A nanobody against a DUF2188 domain protein from Microbacterium

The target is a DUF2188 domain-containing protein from Microbacterium, and the sequence used may represent one domain of it. The binder is a nanobody. All structures and outcomes here are computed, so the binding effects, however reasonable, remain predictions.

Target sequence: MNITWKQADHDVYVATRDGEYAGFVAVDGASHVLHDRHSRRLGSYPSLSAARSALESFGAPASASAHRPRRSARSRRRPSTARSR

Starting nanobody: QVQLQESGGGLVQAGGSLRLSCAASGSISGFPIVGWYRQAPGKEREQVAGITRSGYTFYADSVKGRFTISRDNDTVYLQMNSLKPEDTAVYYCAARRFAGRGSGELYDYWGQGTQVTVSS

Co-folded model of the target and the binder:
């Protein structure tokens, strides 16, 4: 997962994760205020570097990795009643 | 205080096009970010497209190449081409300005939304 930052205005930086919009930082004085792609304010940081690190830790849990279901040891042997439909 | 009014939504067949407009009751040309969001039933609101004060545009990956955001002074547009059923949602215009006071906080102004329904 890679986050790329682009300065979109003198006081706005836009983040993309793998080409998809991931949020932005608005800069007002020393405050670097981070918002995510859902318009939620994630926090205020003293630098762009700190805001970048924070966004990386808020990375979406929705990866292509397998969802780990509960490891239930229940193994059910279903008698196969084949229907030709 | 700024009020946003969306228009241009409706029912369209898959593969069709719609053009959404967002008219502001006051000046938003100085706002750092203006854009379009959408929310389908049971899902989180997501950004569709944004445009900065200087004209930089950015898009959700799901709409890149199909949607184009633009602005003309205090009107923001979203041209939606090659529409798919998964584009069905309420589309919201949003404008953000700095609150001032050095806090970095933004005031968010939202329209009431316009329904876009894409049928197969």

The site spans several strands and their connecting loops. The target's Val12, Val14, Tyr21, Phe24 and Ala26 offer a largely nonpolar surface, bordered by acidic Asp9 and Asp11 and by a basic loop running from Arg37 to Arg41. The nanobody meets it with its three binding loops, CDR1 to CDR3, and part of its framework. Every mutation is in the nanobody, whose residues are numbered sequentially rather than by an antibody scheme.

The first variant pairs p.Gly104Asp with p.Asp108Thr, both in CDR3, and scores above the starting design. Gly104 makes a backbone hydrogen bond to target Asp28. Aspartate instead rests against target Ser44 and engages target Arg41 through a backbone hydrogen bond and a salt bridge. Position 108 has no lasting contact in either form, so the new charge pair is the likelier source of the gain. Both mutations are carried forward.

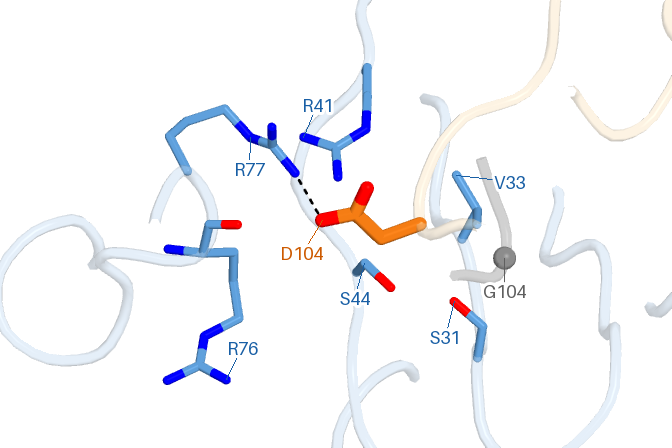
The p.Gly104Asp site near target Arg41 and Ser44, with the old side chain in gray, the new one in orange and target residues in blue. Dashes in these pictures mark polar contacts in a single prediction; the text follows the consensus of the predictions, so the two can differ.

With p.Thr52Ile in CDR2 and p.Phe98Tyr in CDR3, the modelled interaction gets far weaker than in the best design so far. Thr52 hydrogen-bonds to the backbone of target Ala8, while Phe98 lies against target Ala26, Val27 and Asp28. One mutation removes a bonding hydroxyl and the other adds a hydroxyl to a packed ring. The variant has no reliable placement on the target, and either could be responsible.

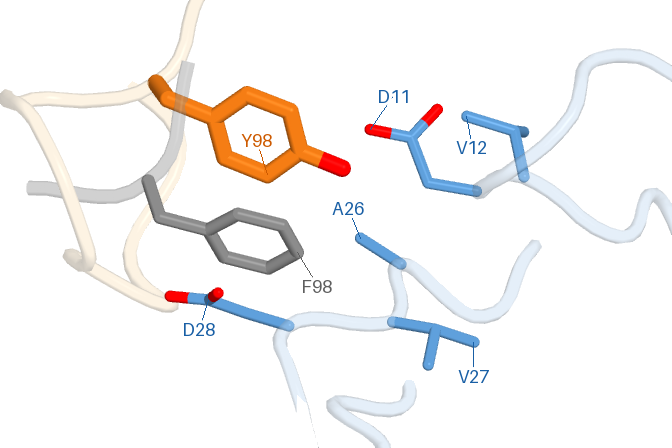
The p.Phe98Tyr site beside target Ala26, Val27 and Asp28.

Combining p.Phe58Met in CDR2 with p.Leu106Asn in CDR3 is predicted to be very harmful. Phe58 normally covers target Val14 and Tyr21, and Leu106 covers target Phe24 and Ala26. A flexible chain and a polar amide probably suit these nonpolar patches less well, although the model is too uncertain to show new contacts.

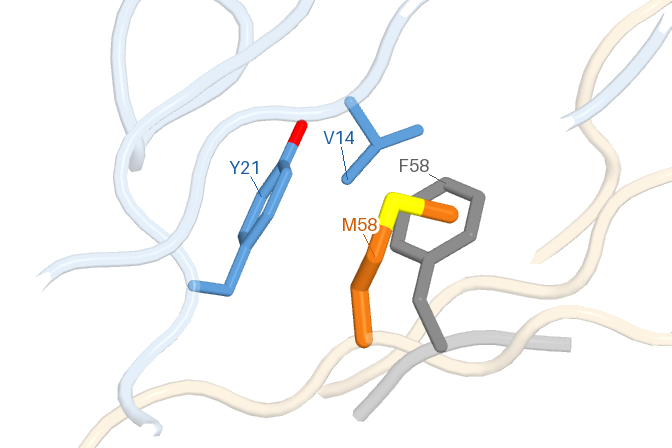
The p.Phe58Met site with target Val14 and Tyr21.

The variant carrying p.Thr52Phe and the CDR3 mutation p.Gly102Tyr scores far below the best design so far. Thr52 fits against target Ala8, Asp9 and Val12, and the backbone of Gly102 bonds to target Asp28. Aromatic rings may crowd these close approaches, but no dependable binding geometry emerges to confirm it.

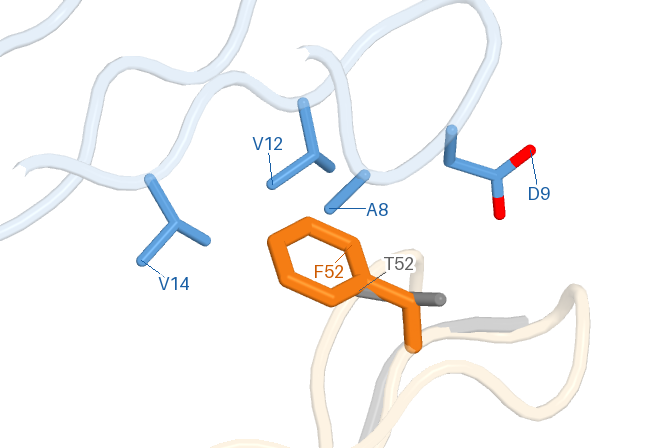
The p.Thr52Phe site among target Ala8, Asp9, Val12 and Val14.

Introducing p.Tyr59Leu in CDR2 along with p.Asp104Glu is predicted to weaken binding. Residue 59 only grazes target Tyr21 before and after. Glu104 still touches target Ser44 but loses both bonds to target Arg41. Since the charge is unchanged, the extra methylene may leave the carboxylate poorly placed.

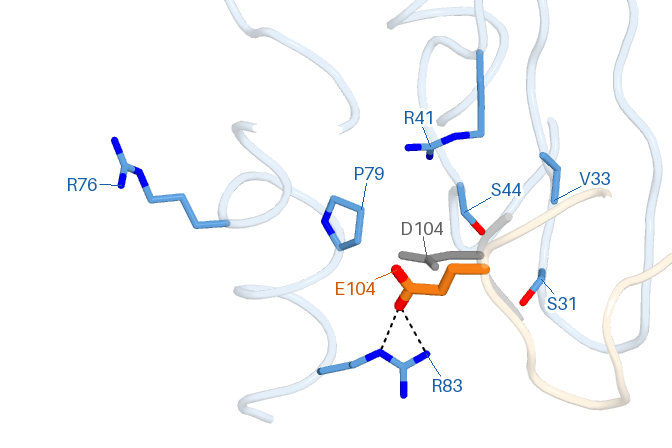
The p.Asp104Glu site near target Arg41 and Ser44.

The CDR3 pair p.Arg96Asp and p.Ala99Arg is superior by the score. Arg96 lies on target Phe24 and hydrogen-bonds to target Ser39, whereas Asp96 merely brushes target Phe24 and His35. Position 99 makes no consistent contact either way. Elsewhere, the nanobody's Phe98 and Leu106 both gain contact with target Val33, and Leu106 also reaches target His35. Removing the long arginine at 96 may let the loop settle more closely. This variant becomes the best design so far.

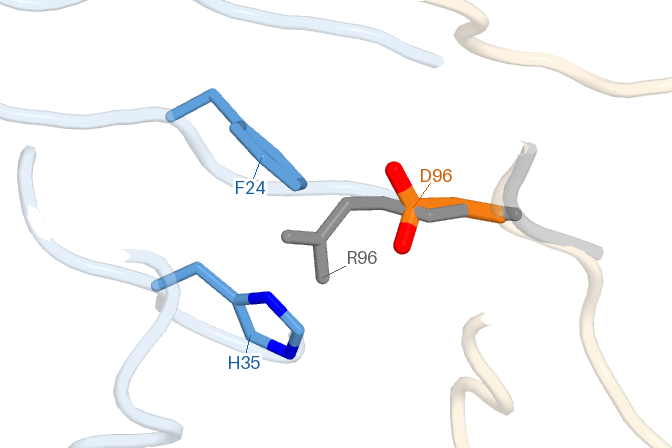
The p.Arg96Asp site with target Phe24 and His35.

When p.Ser103Arg and p.Asp104Ala are made together in CDR3, the modelled interaction becomes much weaker. Residue 103 touches target Asp28 only lightly as either serine or arginine, so the added charge finds no firm partner. Ala104 gives up the backbone bond to target Arg41 and most of the contact with target Ser44. The nanobody's Phe98 also loses target Val33, suggesting a looser loop.

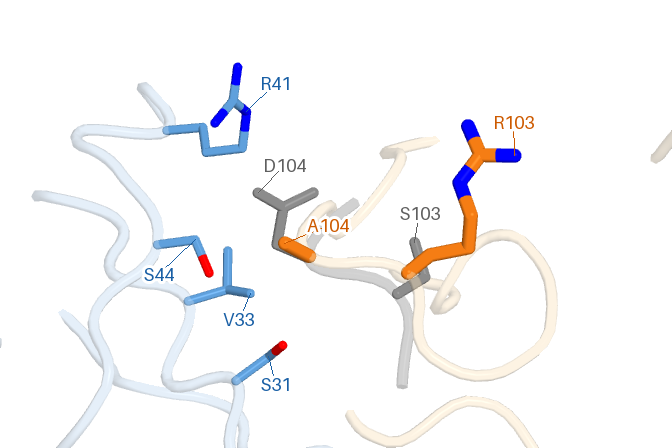
The p.Asp104Ala and p.Ser103Arg sites near target Ser31, Val33, Arg41 and Ser44.

The combination of p.Val34Leu in CDR1 and p.Asp96Gly is predicted to be helpful. Residue 34 has no persistent target contact before or after, and Gly96 drops the faint contacts of aspartate. The nanobody's Ile33 loses target Val12, and its Leu106 loses target Val33. The contacts do not explain the improvement, which might arise within the nanobody itself. Both mutations join the best design so far.

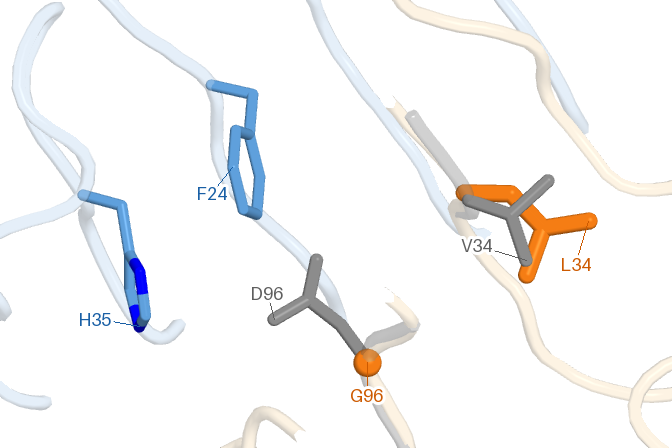
The p.Asp96Gly and p.Val34Leu sites, with target Phe24 and His35.

In CDR2, p.Thr52Gly with p.Arg53His scores far below that design and leaves the complex poorly defined. Glycine lacks the side chain that Thr52 sets against target Ala8, Asp9 and Val12. Histidine, shorter and mostly neutral, is an unlikely substitute for the salt bridge from Arg53 to target Asp11.

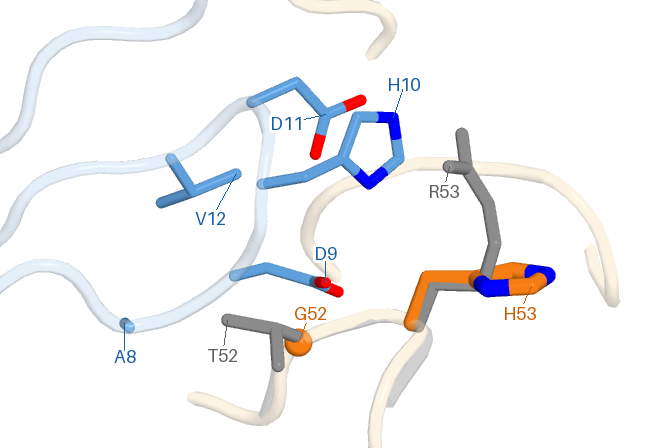
The p.Thr52Gly and p.Arg53His sites beside target Ala8, Asp9, Asp11 and Val12.

Pairing p.Ile33Tyr in CDR1 with p.Tyr56Val in CDR2 is predicted to weaken binding greatly. The nanobody's Ile33 sits against target Phe24, and its Tyr56 against target Lys6 and Ala8. Tyrosine may be too bulky for the first site and valine too short for the second, though no trustworthy arrangement is found.

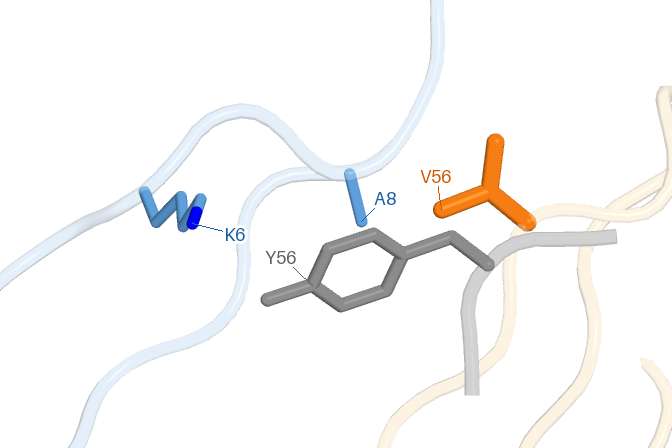
The p.Tyr56Val site with target Lys6 and Ala8.

A variant with p.Asp104Ser and p.Leu106Asn is far inferior by the score. Ser104 keeps none of the aspartate's hold on target Arg41 and Ser44. Asn106 leaves target Phe24, Ala26 and His35 and only skims target Val33. The whole nanobody shifts: its Glu44 and Arg45 lose target His38, and its Asp61 comes close to the like charge of target Glu20. These CDR3 residues therefore seem to help position the framework too.

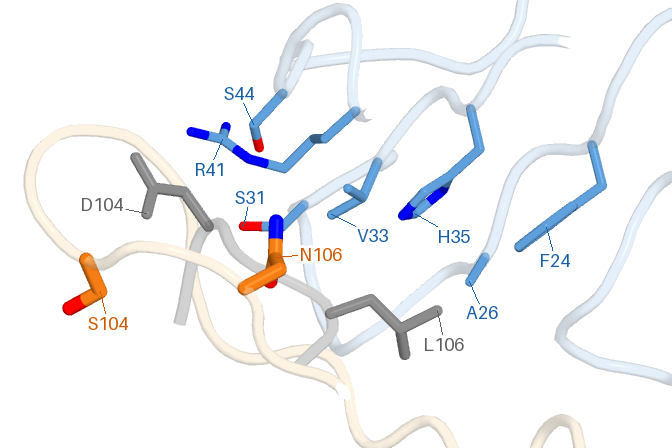
The p.Leu106Asn and p.Asp104Ser sites with target Phe24, Ala26, His35, Arg41 and Ser44.

With p.Phe98Ala and p.Asp104Phe, predicted binding is again much weaker, and the nanobody's position is uncertain. Alanine cannot fill the space of a ring that spans target Ala26, Val27, Asp28 and Val33. A ring at 104 cannot form the salt bridge to target Arg41. Aromatic bulk evidently does not transfer usefully between these positions.

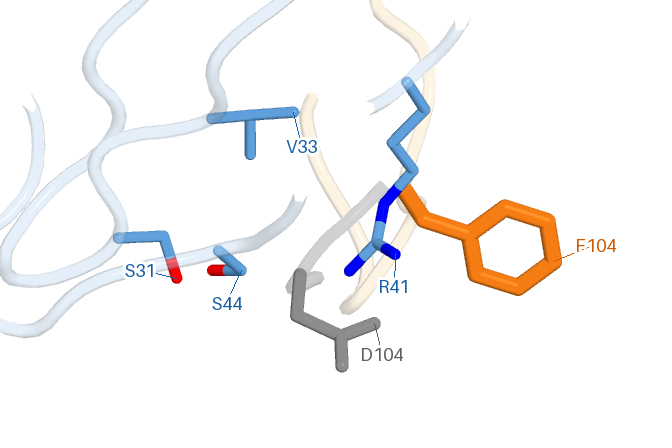
The p.Asp104Phe site near target Val33, Arg41 and Ser44.

The mutations p.Ser54Tyr in CDR2 and p.Asp104Glu are together predicted to be very harmful. Ser54 bonds to target Asp9 through both backbone and side chain, a close fit that tyrosine could disrupt. Glutamate at 104 has already been seen to lose target Arg41. Here no credible complex forms in the model, so their separate effects are unknown.

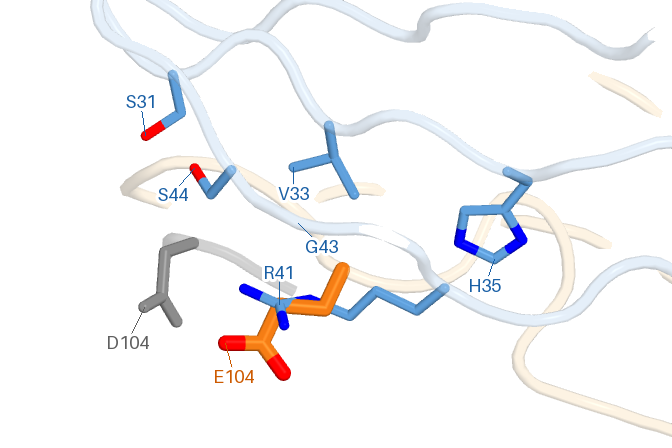
The p.Asp104Glu site near target His35, Arg41 and Ser44.

Making p.Gly96Leu together with p.Asp104Gly scores far below the best design so far. Leu96 gains contact with target Phe24, and the nanobody's Ile33 and Leu106 regain target Val12 and Val33, respectively. However, Gly104 loses its bonds to target Arg41, and neighboring Ser103 loses a backbone bond to target Ser31. Extra nonpolar contact apparently fails to compensate for these polar anchors.

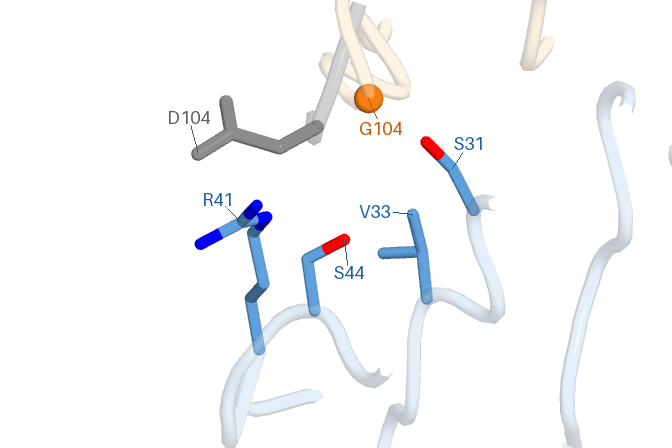
The p.Asp104Gly site with target Ser31, Val33, Arg41 and Ser44.

Under p.Tyr56Arg and p.Ser103Trp, the modelled interaction gets far weaker and has no well-defined geometry. Arginine would put a positive charge where Tyr56 lies against target Lys6. Tryptophan may be too large where the backbone of Ser103 bonds to target Ser31.

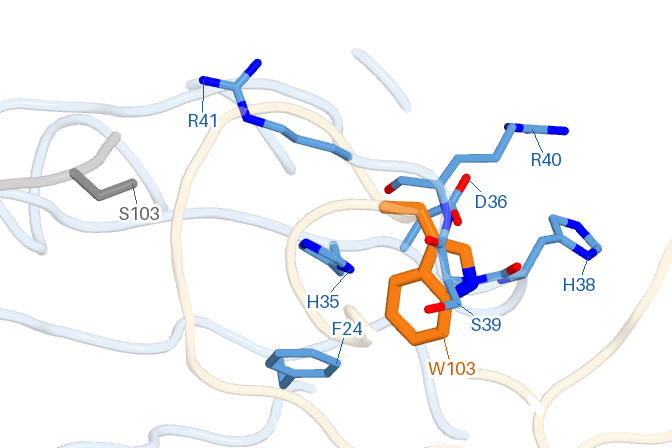
The p.Ser103Trp site with target Phe24, His35 and His38 to Arg41.

The CDR2 pair p.Ser54Gly and p.Tyr56Gln is far inferior by the score. Glycine removes the hydroxyl that bonds to target Asp9, and glutamine lacks the flat ring that covers target Lys6 and Ala8. Both losses plausibly loosen this loop, but the variant cannot be placed with confidence.

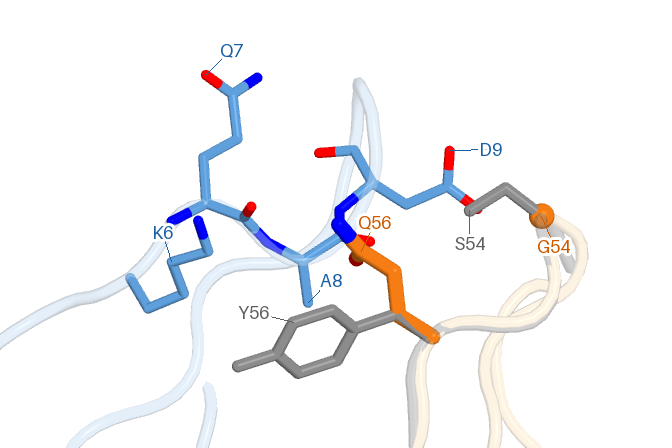
The p.Tyr56Gln and p.Ser54Gly sites along target Lys6 to Asp9.

Combining p.Ile33Val with p.Thr52Lys is predicted to weaken binding severely, again without a reliable model of the complex. Valine shortens the side chain that touches target Phe24. Lysine brings length and charge to the threonine's snug site at target Ala8, Asp9 and Val12. The latter is the more drastic change, although it is not tested alone.

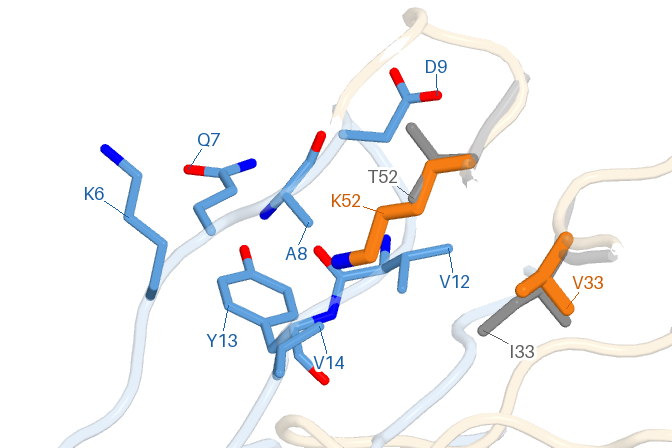
The p.Thr52Lys and p.Ile33Val sites, with target Ala8, Asp9, Val12 and Val14.

The variant with p.Ser54Asp and p.Tyr59Thr scores far below the best design so far. Tyr59 has only a glancing contact with target Tyr21, while Ser54 bonds twice to target Asp9. Aspartate at 54 would set two negative charges together, a plausible cause, though the model yields no dependable new contacts.

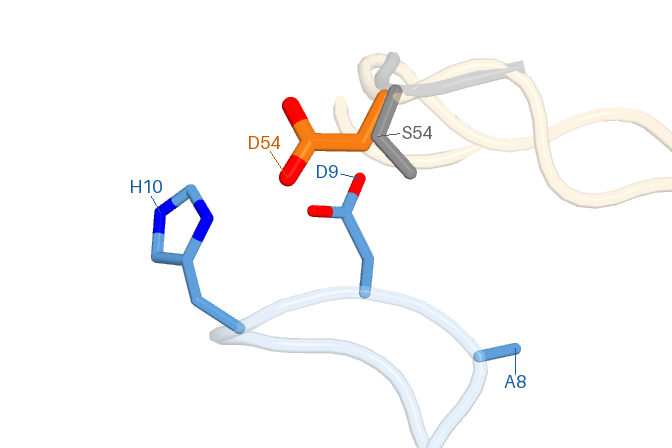
The p.Ser54Asp site beside target Ala8, Asp9 and His10.

The best design overall carries p.Val34Leu, p.Arg96Gly, p.Ala99Arg, p.Gly104Asp and p.Asp108Thr. It scores far above the start, and its interface is predicted with confidence.

Final nanobody: QVQLQESGGGLVQAGGSLRLSCAASGSISGFPILGWYRQAPGKEREQVAGITRSGYTFYADSVKGRFTISRDNDTVYLQMNSLKPEDTAVYYCAAGRFRGRGSDELYTYWGQGTQVTVSS

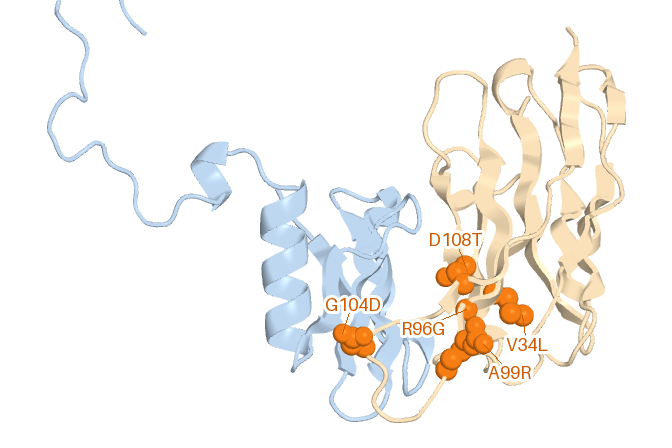
The final complex, with the target in pale blue, the nanobody in pale orange and side chains that differ from the start as orange spheres.

Because mutations come in pairs, individual preferences are inferences. In CDR3, the predictions favor aspartate at 104 facing target Arg41, with even glutamate a poor replacement. They favor hydrophobic Phe98 and Leu106 over the target surface around Phe24, Ala26 and Val33, small residues at 102 and 103, and glycine at 96.

In CDR2, they favor small hydroxyl-bearing Thr52 and Ser54 at target Ala8 and Asp9, positive Arg53 at target Asp11, and aromatic Tyr56 and Phe58 over target Lys6, Ala8, Val14 and Tyr21. In CDR1, Ile33 supplies a nonpolar contact with target Phe24. The framework's Glu44 and Glu46 pair with target Arg40 and Arg37, though neither is varied. The predictions argue against crowding the tight hydrogen-bonding sites, making the hydrophobic contacts smaller or more polar, placing like charges together, and giving up the aspartate that holds target Arg41.